User: The target is carbon monoxide dehydrogenase from Candidatus Marsarchaeota group 1.

Target sequence: MEITGSYTVSQDISTVISLSSDMTKIAPCLKGVTQVEKLTPENLIGRIKVSVGIVKGTFDLNATVKKLSEDSIELMLILKGTLGTAEGIIVVKASNLQGKTQLTWKGDVELKGLAANIGKSLVEQVSNSLVEEIYKCLFR

Starting minibinder: EKAFPLDITEKQGEKVKDLFIKDLGIPVDIRYEGGTTILYVSKENEKKAEAILQFLALFYLFFLNN

Backbone model:
Amino acid sequence: MEITGSYTVSQDISTVISLSSDMTKIAPCLKGVTQVEKLTPENLIGRIKVSVGIVKGTFDLNATVKKLSEDSIELMLILKGTLGTAEGIIVVKASNLQGKTQLTWKGDVELKGLAANIGKSLVEQVSNSLVEEIYKCLFR
Amino acid sequence: EKAFPLDITEKQGEKVKDLFIKDLGIPVDIRYEGGTTILYVSKENEKKAEAILQFLALFYLFFLNN
Repeated sequence: MEITGSYTVSQDISTVISLSSDMTKIAPCLKGVTQVEKLTPENLIGRIKVSVGIVKGTFDLNATVKKLSEDSIELMLILKGTLGTAEGIIVVKASNLQGKTQLTWKGDVELKGLAANIGKSLVEQVSNSLVEEIYKCLFR
Repeated sequence: EKAFPLDITEKQGEKVKDLFIKDLGIPVDIRYEGGTTILYVSKENEKKAEAILQFLALFYLFFLNN
């Protein structure tokens, strides 16, 4: 399923692309990561543990980032849990907007297992919040 | 009936209720007792509800924080 979103930051395009194409900068901004098996500028392999009240979840994480151009990057995430899998590819583009940098993204997200019935609207909201939180963390 | 105590606000609880009923078609009830939000679901739907909540816990800060 396709998702789209946007976010605006005050840093210039080169700074935005440099930080958001380096997994060593993105990884500390991913909440819930409890075990890191591999961390390079291109790849993170680890584990996420989360809970909401009494309900707990454990997911194996494989995240990949690469710079596509001077104004775009690609994020790939695979989250594998016992009850379902989420896979996403998101391309983020940066452009100048009135002296600031506007980030726009388009992605494809696939849910497998018991969570596959979650509708597009919710997946889009969650995916956009994740991307926004990463950039908030990078550019506090 | 099975109960899932959740450490979420009443506002967040209403969003979870809407997700289950409107988006997923799963009958649930949400009760708010002493500052604790509790999701109730039939025994038939218990494992499905648990799976959905585990996935939502993955995005807890991103879905429920507005």

All structures and binding outcomes discussed here are computed predictions, and none comes from an experiment.

What does L6H/A51G/L53E do to the binder?

Expert: Predicted binding is weaker, so the starting design remains the parent. In it, binder Leu6 touches target Val52, Ala51 meets target Leu83 and Leu114, and Leu53 rests on target Val55. The variant has no reliable pose. Removing nonpolar contacts probably hurts, but no single change can be blamed.

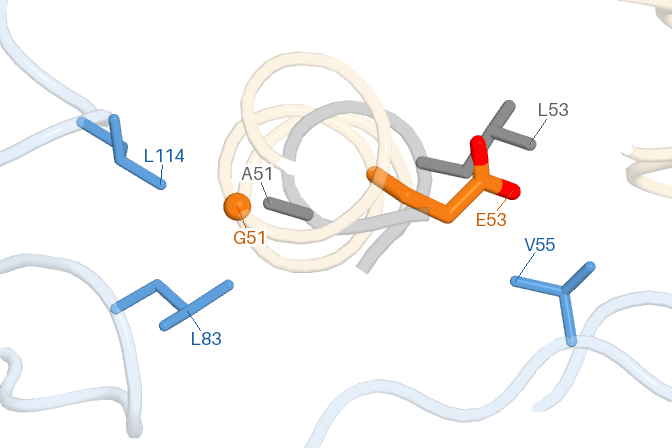
A51G and L53E near target Val55, Leu83 and Leu114, with old side chains gray, new ones orange and target residues blue. Each close-up shows one of several predicted models, with close polar atoms joined by dashes; the text counts only contacts that most of the models share.

User: What about L24R/F62Y?

Expert: The modelled interaction is about the same, and the parent stays. Binder Arg24 keeps leucine's contact with target Ile118, adds Asn117 and Gly119, and hydrogen-bonds to the Asn117 backbone. Binder Tyr62 loses phenylalanine's contact with target Leu130 and its backbone's bond to Ser129, but bonds to the target's Lys31 backbone. Gains and losses may cancel.

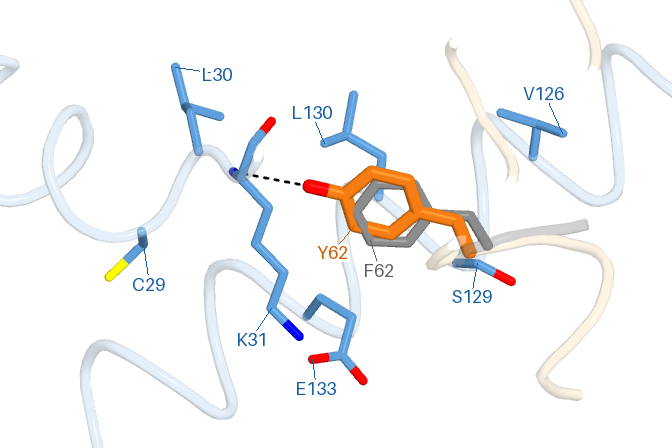
F62Y with target Lys31, Ser129, Leu130 and Glu133.

User: How does F4M/L56R/F62K fare?

Expert: It is disfavored by the calculation and dropped. In the parent, Phe4 lies against target Val55, Leu56 grazes target Leu122, and Phe62 covers target Ser129, Leu130 and Glu133. The variant cannot be placed with confidence, though new charges near those target leucines are a plausible liability.

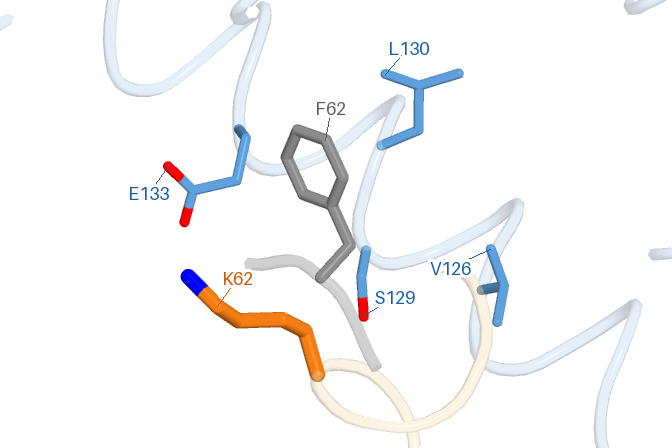
F62K laid onto the parent's pose, beside target Val126, Ser129, Leu130 and Glu133.

User: And L53F/A57F?

Expert: This pair is predicted to weaken binding and is not kept. On the binder's second helix, Leu53 meets target Val55, while Ala57 sits against the target strand at Val50, Ser51 and Val52. No dependable pose emerges, perhaps because the rings need more room than this face offers.

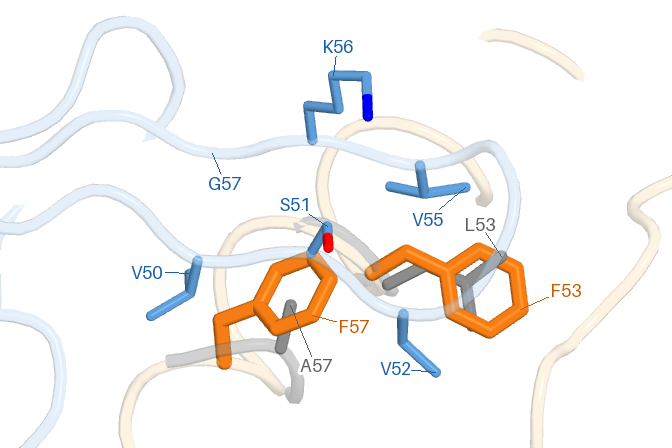
L53F and A57F laid onto the parent's pose, near target Val50, Ser51, Val52 and Val55.

User: What happens with L24A?

Expert: The modelled interaction gets stronger, making this the new parent. Leu24, on the binder's first helix, leans on target Ile118, whereas alanine only brushes Asn117. Neighboring binder Asp23 now hydrogen-bonds to the backbones of target Gly119 and Ser121. The smaller residue may let it settle there, outweighing the contacts that binder Leu58 and Phe63 lose with target Ile48 and Leu122.

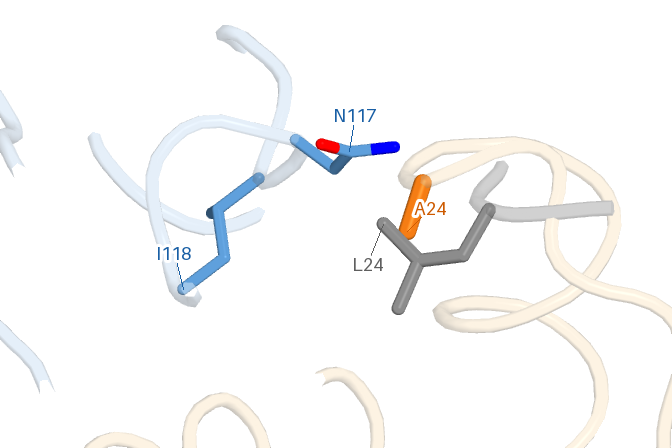
L24A with target Asn117 and Ile118.

User: What does L61Q do?

Expert: Predicted binding is essentially unchanged, so leucine stays. Binder Leu61 touches target Lys31, Gly32 and Val50, and glutamine retains only Val50. Binder Phe62 picks up target Lys31, while Phe55 loses target Ile118. Leucine's extra contacts seem dispensable.

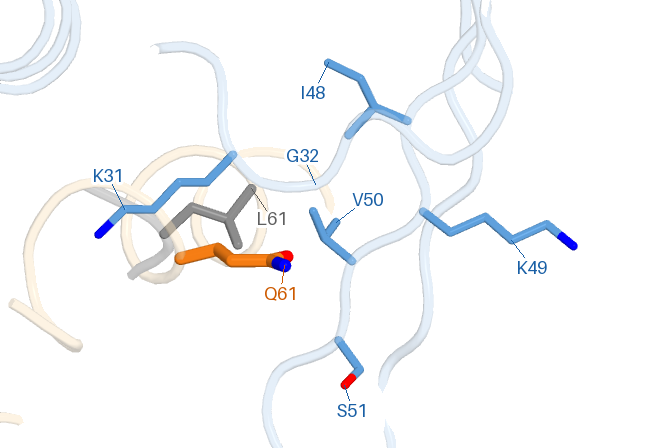
L61Q with target Lys31, Gly32 and Val50.

User: How about Y60R/L61E/N66M?

Expert: The variant is expected to be a stronger binder and becomes the parent. Binder Arg60 trades tyrosine's contact with target Val52 for a hydrogen bond to the Ser51 backbone. Glu61 and Met66 make no lasting contact, giving up leucine's packing and asparagine's bond to target Lys31. Meanwhile, binder Leu58 gains target Ile48 and Leu79, and Phe63 regains target Leu122. The helix may sit better, but the credit cannot be divided among the changes.

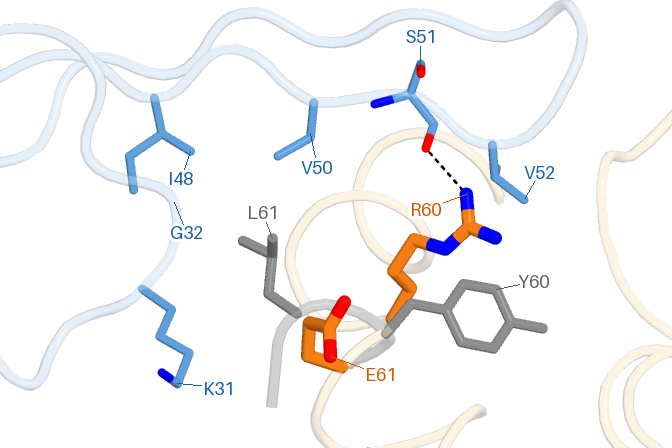
Y60R and L61E with target Lys31, Val50, Ser51 and Val52.

User: What comes of L19R/F62W?

Expert: The modelled interaction gets weaker, and the parent stands. Binder Arg19 still touches target Leu122, but brings a charge to a nonpolar partner. Binder Trp62 keeps only target Ser129, losing Leu130 and Glu133, which suggests the larger ring fits poorly. Either change could be responsible.

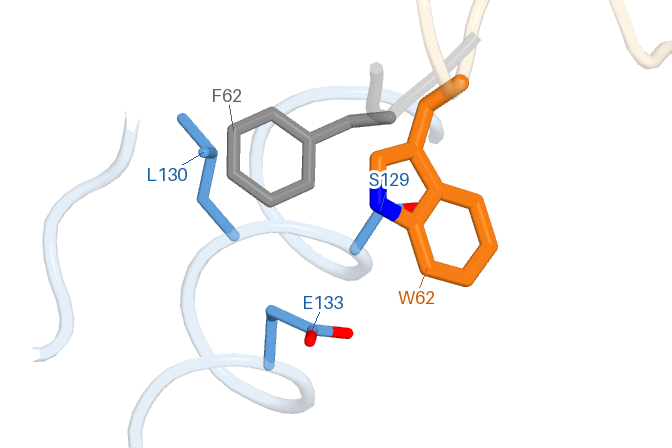
F62W with target Ser129, Leu130 and Glu133.

User: And Q54E?

Expert: The calculation disfavors it, so glutamine stays. Binder Gln54 hydrogen-bonds to the backbone of target Lys56 and touches Gly57 and Leu83. Glutamate instead bonds to target Thr82 and the Leu83 backbone, touching Gly57 and Phe59. Its carboxylate cannot donate a hydrogen bond as the amide can, and partly burying a charge may cost more than the new bonds return.

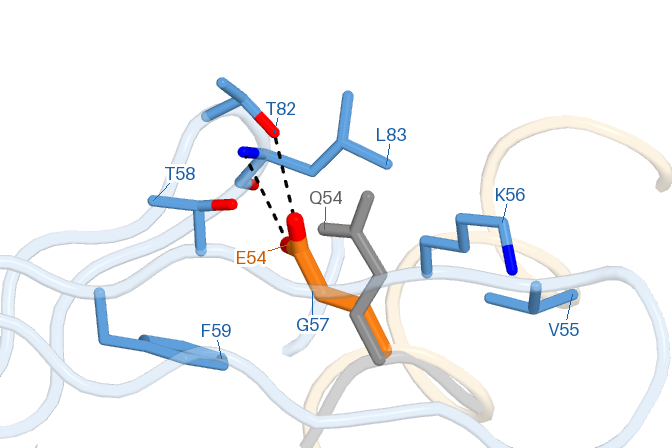
Q54E with target Lys56, Gly57, Phe59, Thr82 and Leu83.

User: What is the result of D23I/K48D?

Expert: Predicted binding is much weaker, and both changes are discarded. Binder Asp23 touches target Gly119 and bonds to the Leu122 backbone, while binder Lys48 skims target Leu114 and Asn117. The variant has no trustworthy pose. Isoleucine cannot make aspartate's side-chain bond at the start of the target helix, a likely cost, though the charge reversal may contribute.

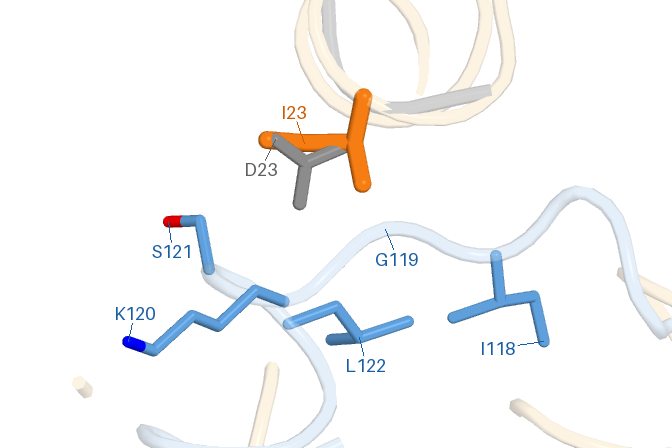
D23I laid onto the parent's pose, near target Gly119, Ser121 and Leu122.

User: What about F62V?

Expert: This change is predicted to strengthen binding and is carried forward. Binder Val62 keeps target Ser129 and Leu130 but lets go of Glu133. Binder Asp23 gains a backbone-to-backbone bond with target Gly119 and contact with Leu122, and binder Lys48 reaches target Leu114, although Leu58 loses target Leu79. A compact nonpolar residue may help the whole binder seat itself.

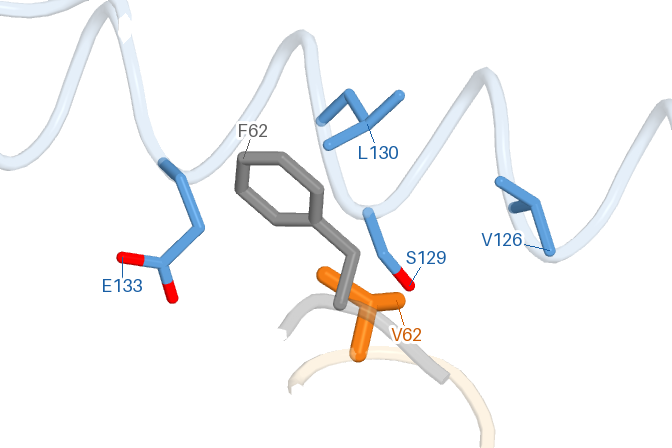
F62V with target Val126, Ser129, Leu130 and Glu133.

User: How does D23L/M66Y turn out?

Expert: The modelled interaction gets far weaker, so the parent is retained. Binder Leu23 hardly reaches target Gly119 and Leu122, losing aspartate's backbone bond and packing. Binder Tyr66 loses the contact methionine has by now made with target Gln125. Binder Ala24 and Lys48 also part from target Asn117 and Leu114. This suggests a loosened hold on that target loop, though neither change is tested alone.

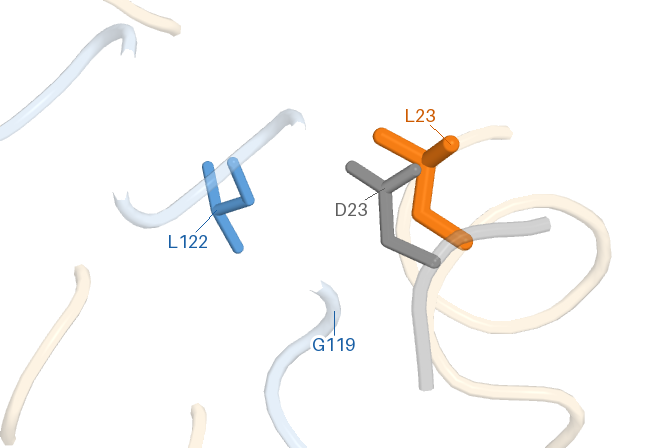
D23L with target Gly119 and Leu122.

User: What does E50I do?

Expert: The calculation has no clear preference, and glutamate stays. Either residue at binder position 50 touches target Leu83. Isoleucine might seem the better partner, but contacts slip elsewhere, including binder Gln54 with that same leucine and binder Arg60 with target Val52, possibly offsetting any benefit.

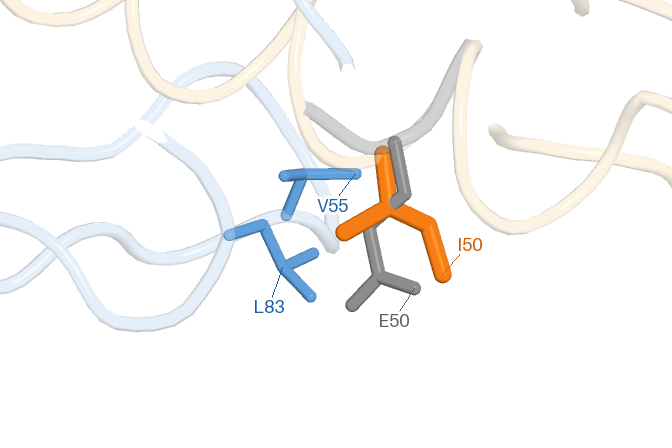
E50I with target Val55 and Leu83.

User: And K47L/L64F?

Expert: The pair is favored by the calculation and joins the parent. Binder residue 47 only grazes target Leu83 and Leu114, whether lysine or leucine, and residue 64 has no persistent target contact in either form. Binder Ala24 even loses its backbone's bond to target Asn117. The contacts do not explain this gain.

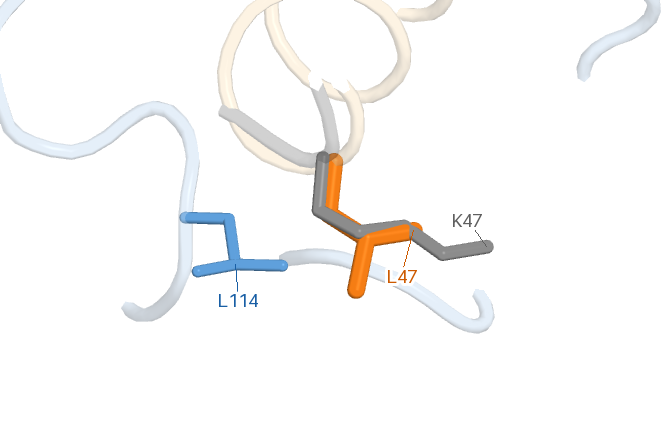
K47L with target Leu114.

User: What happens with D7R/A24L/F55E?

Expert: This is expected to be a much weaker binder and is set aside. In the parent, Asp7 bonds to the backbone of target Gly53, Ala24 touches target Asn117, and Phe55 nestles among target Phe59, Gly84, Thr85, Ala86, Leu111 and Ala115. The variant's placement is uncertain. A carboxylate probably suits that largely nonpolar pocket badly, but the other changes may share the blame.

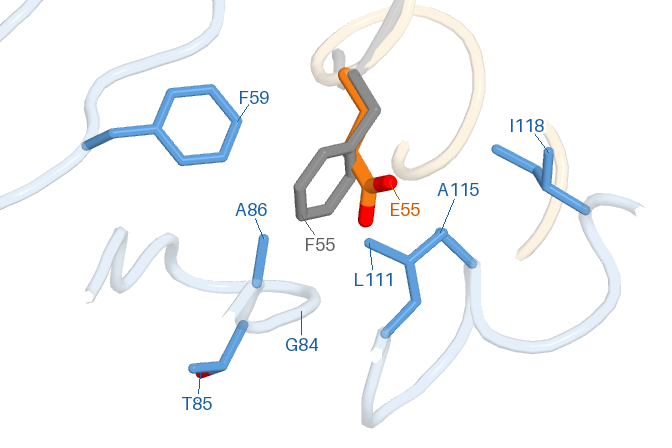
F55E laid onto the parent's pose, among target Phe59, Ala86, Leu111 and Ala115.

User: How about A24W/V62Y/M66N?

Expert: Predicted binding is far weaker, leaving the parent in place. Binder Trp24 adds target Ile118, and Tyr62 adds target Val126, Glu133 and a bond to the Lys31 backbone. However, binder Asn66 loses methionine's contacts with target Gln125 and Val126, Asp23 leaves target Gly119 and Leu122, and Lys48 leaves target Leu114. The bulky rings may gain their contacts by displacing more useful ones.

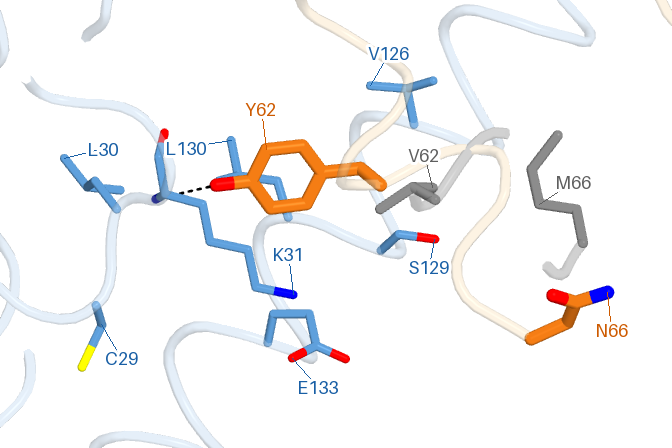
V62Y and M66N with target Lys31, Val126, Ser129, Leu130 and Glu133.

User: What comes of D23P/F55K?

Expert: It is strongly disfavored by the calculation and is not adopted. No convincing pose is found. Proline could distort the backbone through which binder Asp23 bonds to target Gly119, and lysine would put a charge where binder Phe55 meets target Phe59, Ala86 and Leu111. This step cannot separate the two effects.

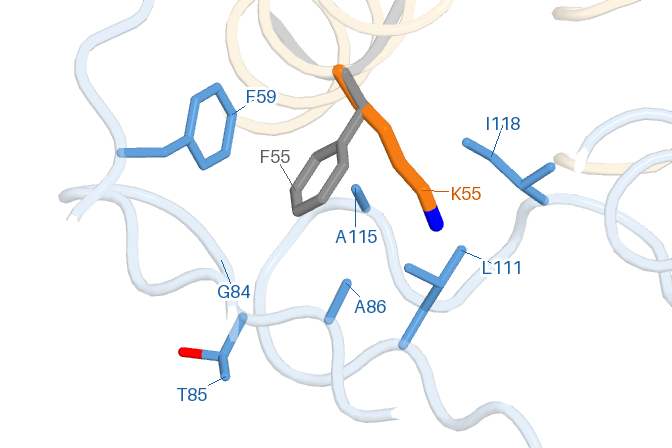
F55K laid onto the parent's pose, among target Phe59, Ala86, Leu111 and Ala115.

User: And R60L?

Expert: The modelled interaction holds roughly level, so arginine stays. Binder Leu60 exchanges the bond to the target's Ser51 backbone for contact with Val52. Binder Gln54 and Leu58 gain target Phe59 and Val50, while binder Phe55 and Val62 lose target Leu111 and Leu130. This position appears to accept either chemistry.

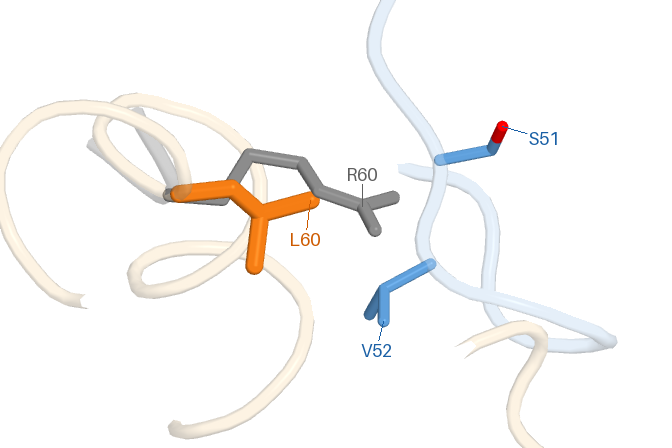
R60L with target Ser51 and Val52.

User: What does A24L/A57F do?

Expert: It is predicted to weaken binding greatly and is dropped. Binder Leu24 touches target Ile118 in place of Asn117, and Phe57 keeps only target Val52, losing Val50 and Ser51. Binder Asp7 and Asp23 lose their hydrogen bonds to target Gly53 and Gly119. Added bulk may push the partners out of register, consistent with the earlier L53F/A57F and L24A steps.

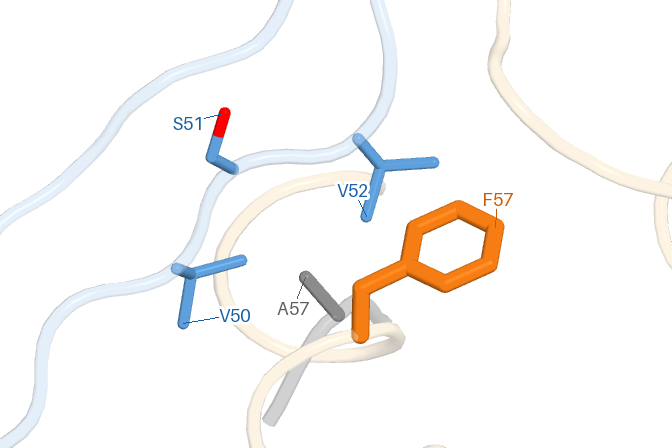
A57F with target Val50, Ser51 and Val52.

User: Which design comes out best, and what does this target want from a binder?

Expert: The best carries L24A/K47L/Y60R/L61E/F62V/L64F/N66M. Its predicted binding is much stronger than the starting design's, and its interface is modelled with confidence.

Final sequence: EKAFPLDITEKQGEKVKDLFIKDAGIPVDIRYEGGTTILYVSKENELKAEAILQFLALFREVFFNM

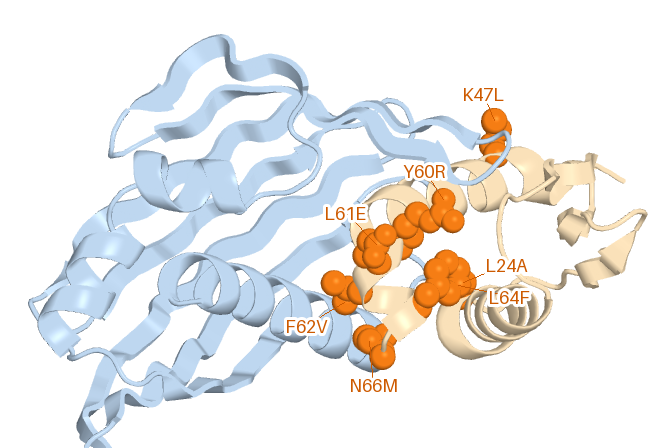
The whole final complex, with the target pale blue, the binder pale orange and side chains that differ from the start as orange spheres.

The predictions favor a largely nonpolar face on the binder's second helix. Phe55 fills the pocket around target Phe59, Ala86 and Leu111, Leu58 meets target Ile48, and binder Phe59 and Phe63 cover target Val126 and Leu122. Alongside, binder residues 4 to 7 follow the target from Val52 to Val55. Much of this core is never varied alone, so its importance is inferred.

They also favor polar residues that engage the target's backbone: glutamine over glutamate at binder position 54, facing target Lys56, and aspartate at 23, beside target Gly119. Small side chains are preferred at binder positions 24 and 62, where alanine and valine each help on their own, and probably at 57, where alanine lies against the target strand. Binder positions 50, 60 and 61 are more tolerant.

The calculation disfavors variants that put a charge at binder position 55, replace Asp23 with a nonpolar residue or put a ring at 57, though each of these comes with other changes. Extra bulk at 24 or 62 is also best avoided, even when it adds contacts.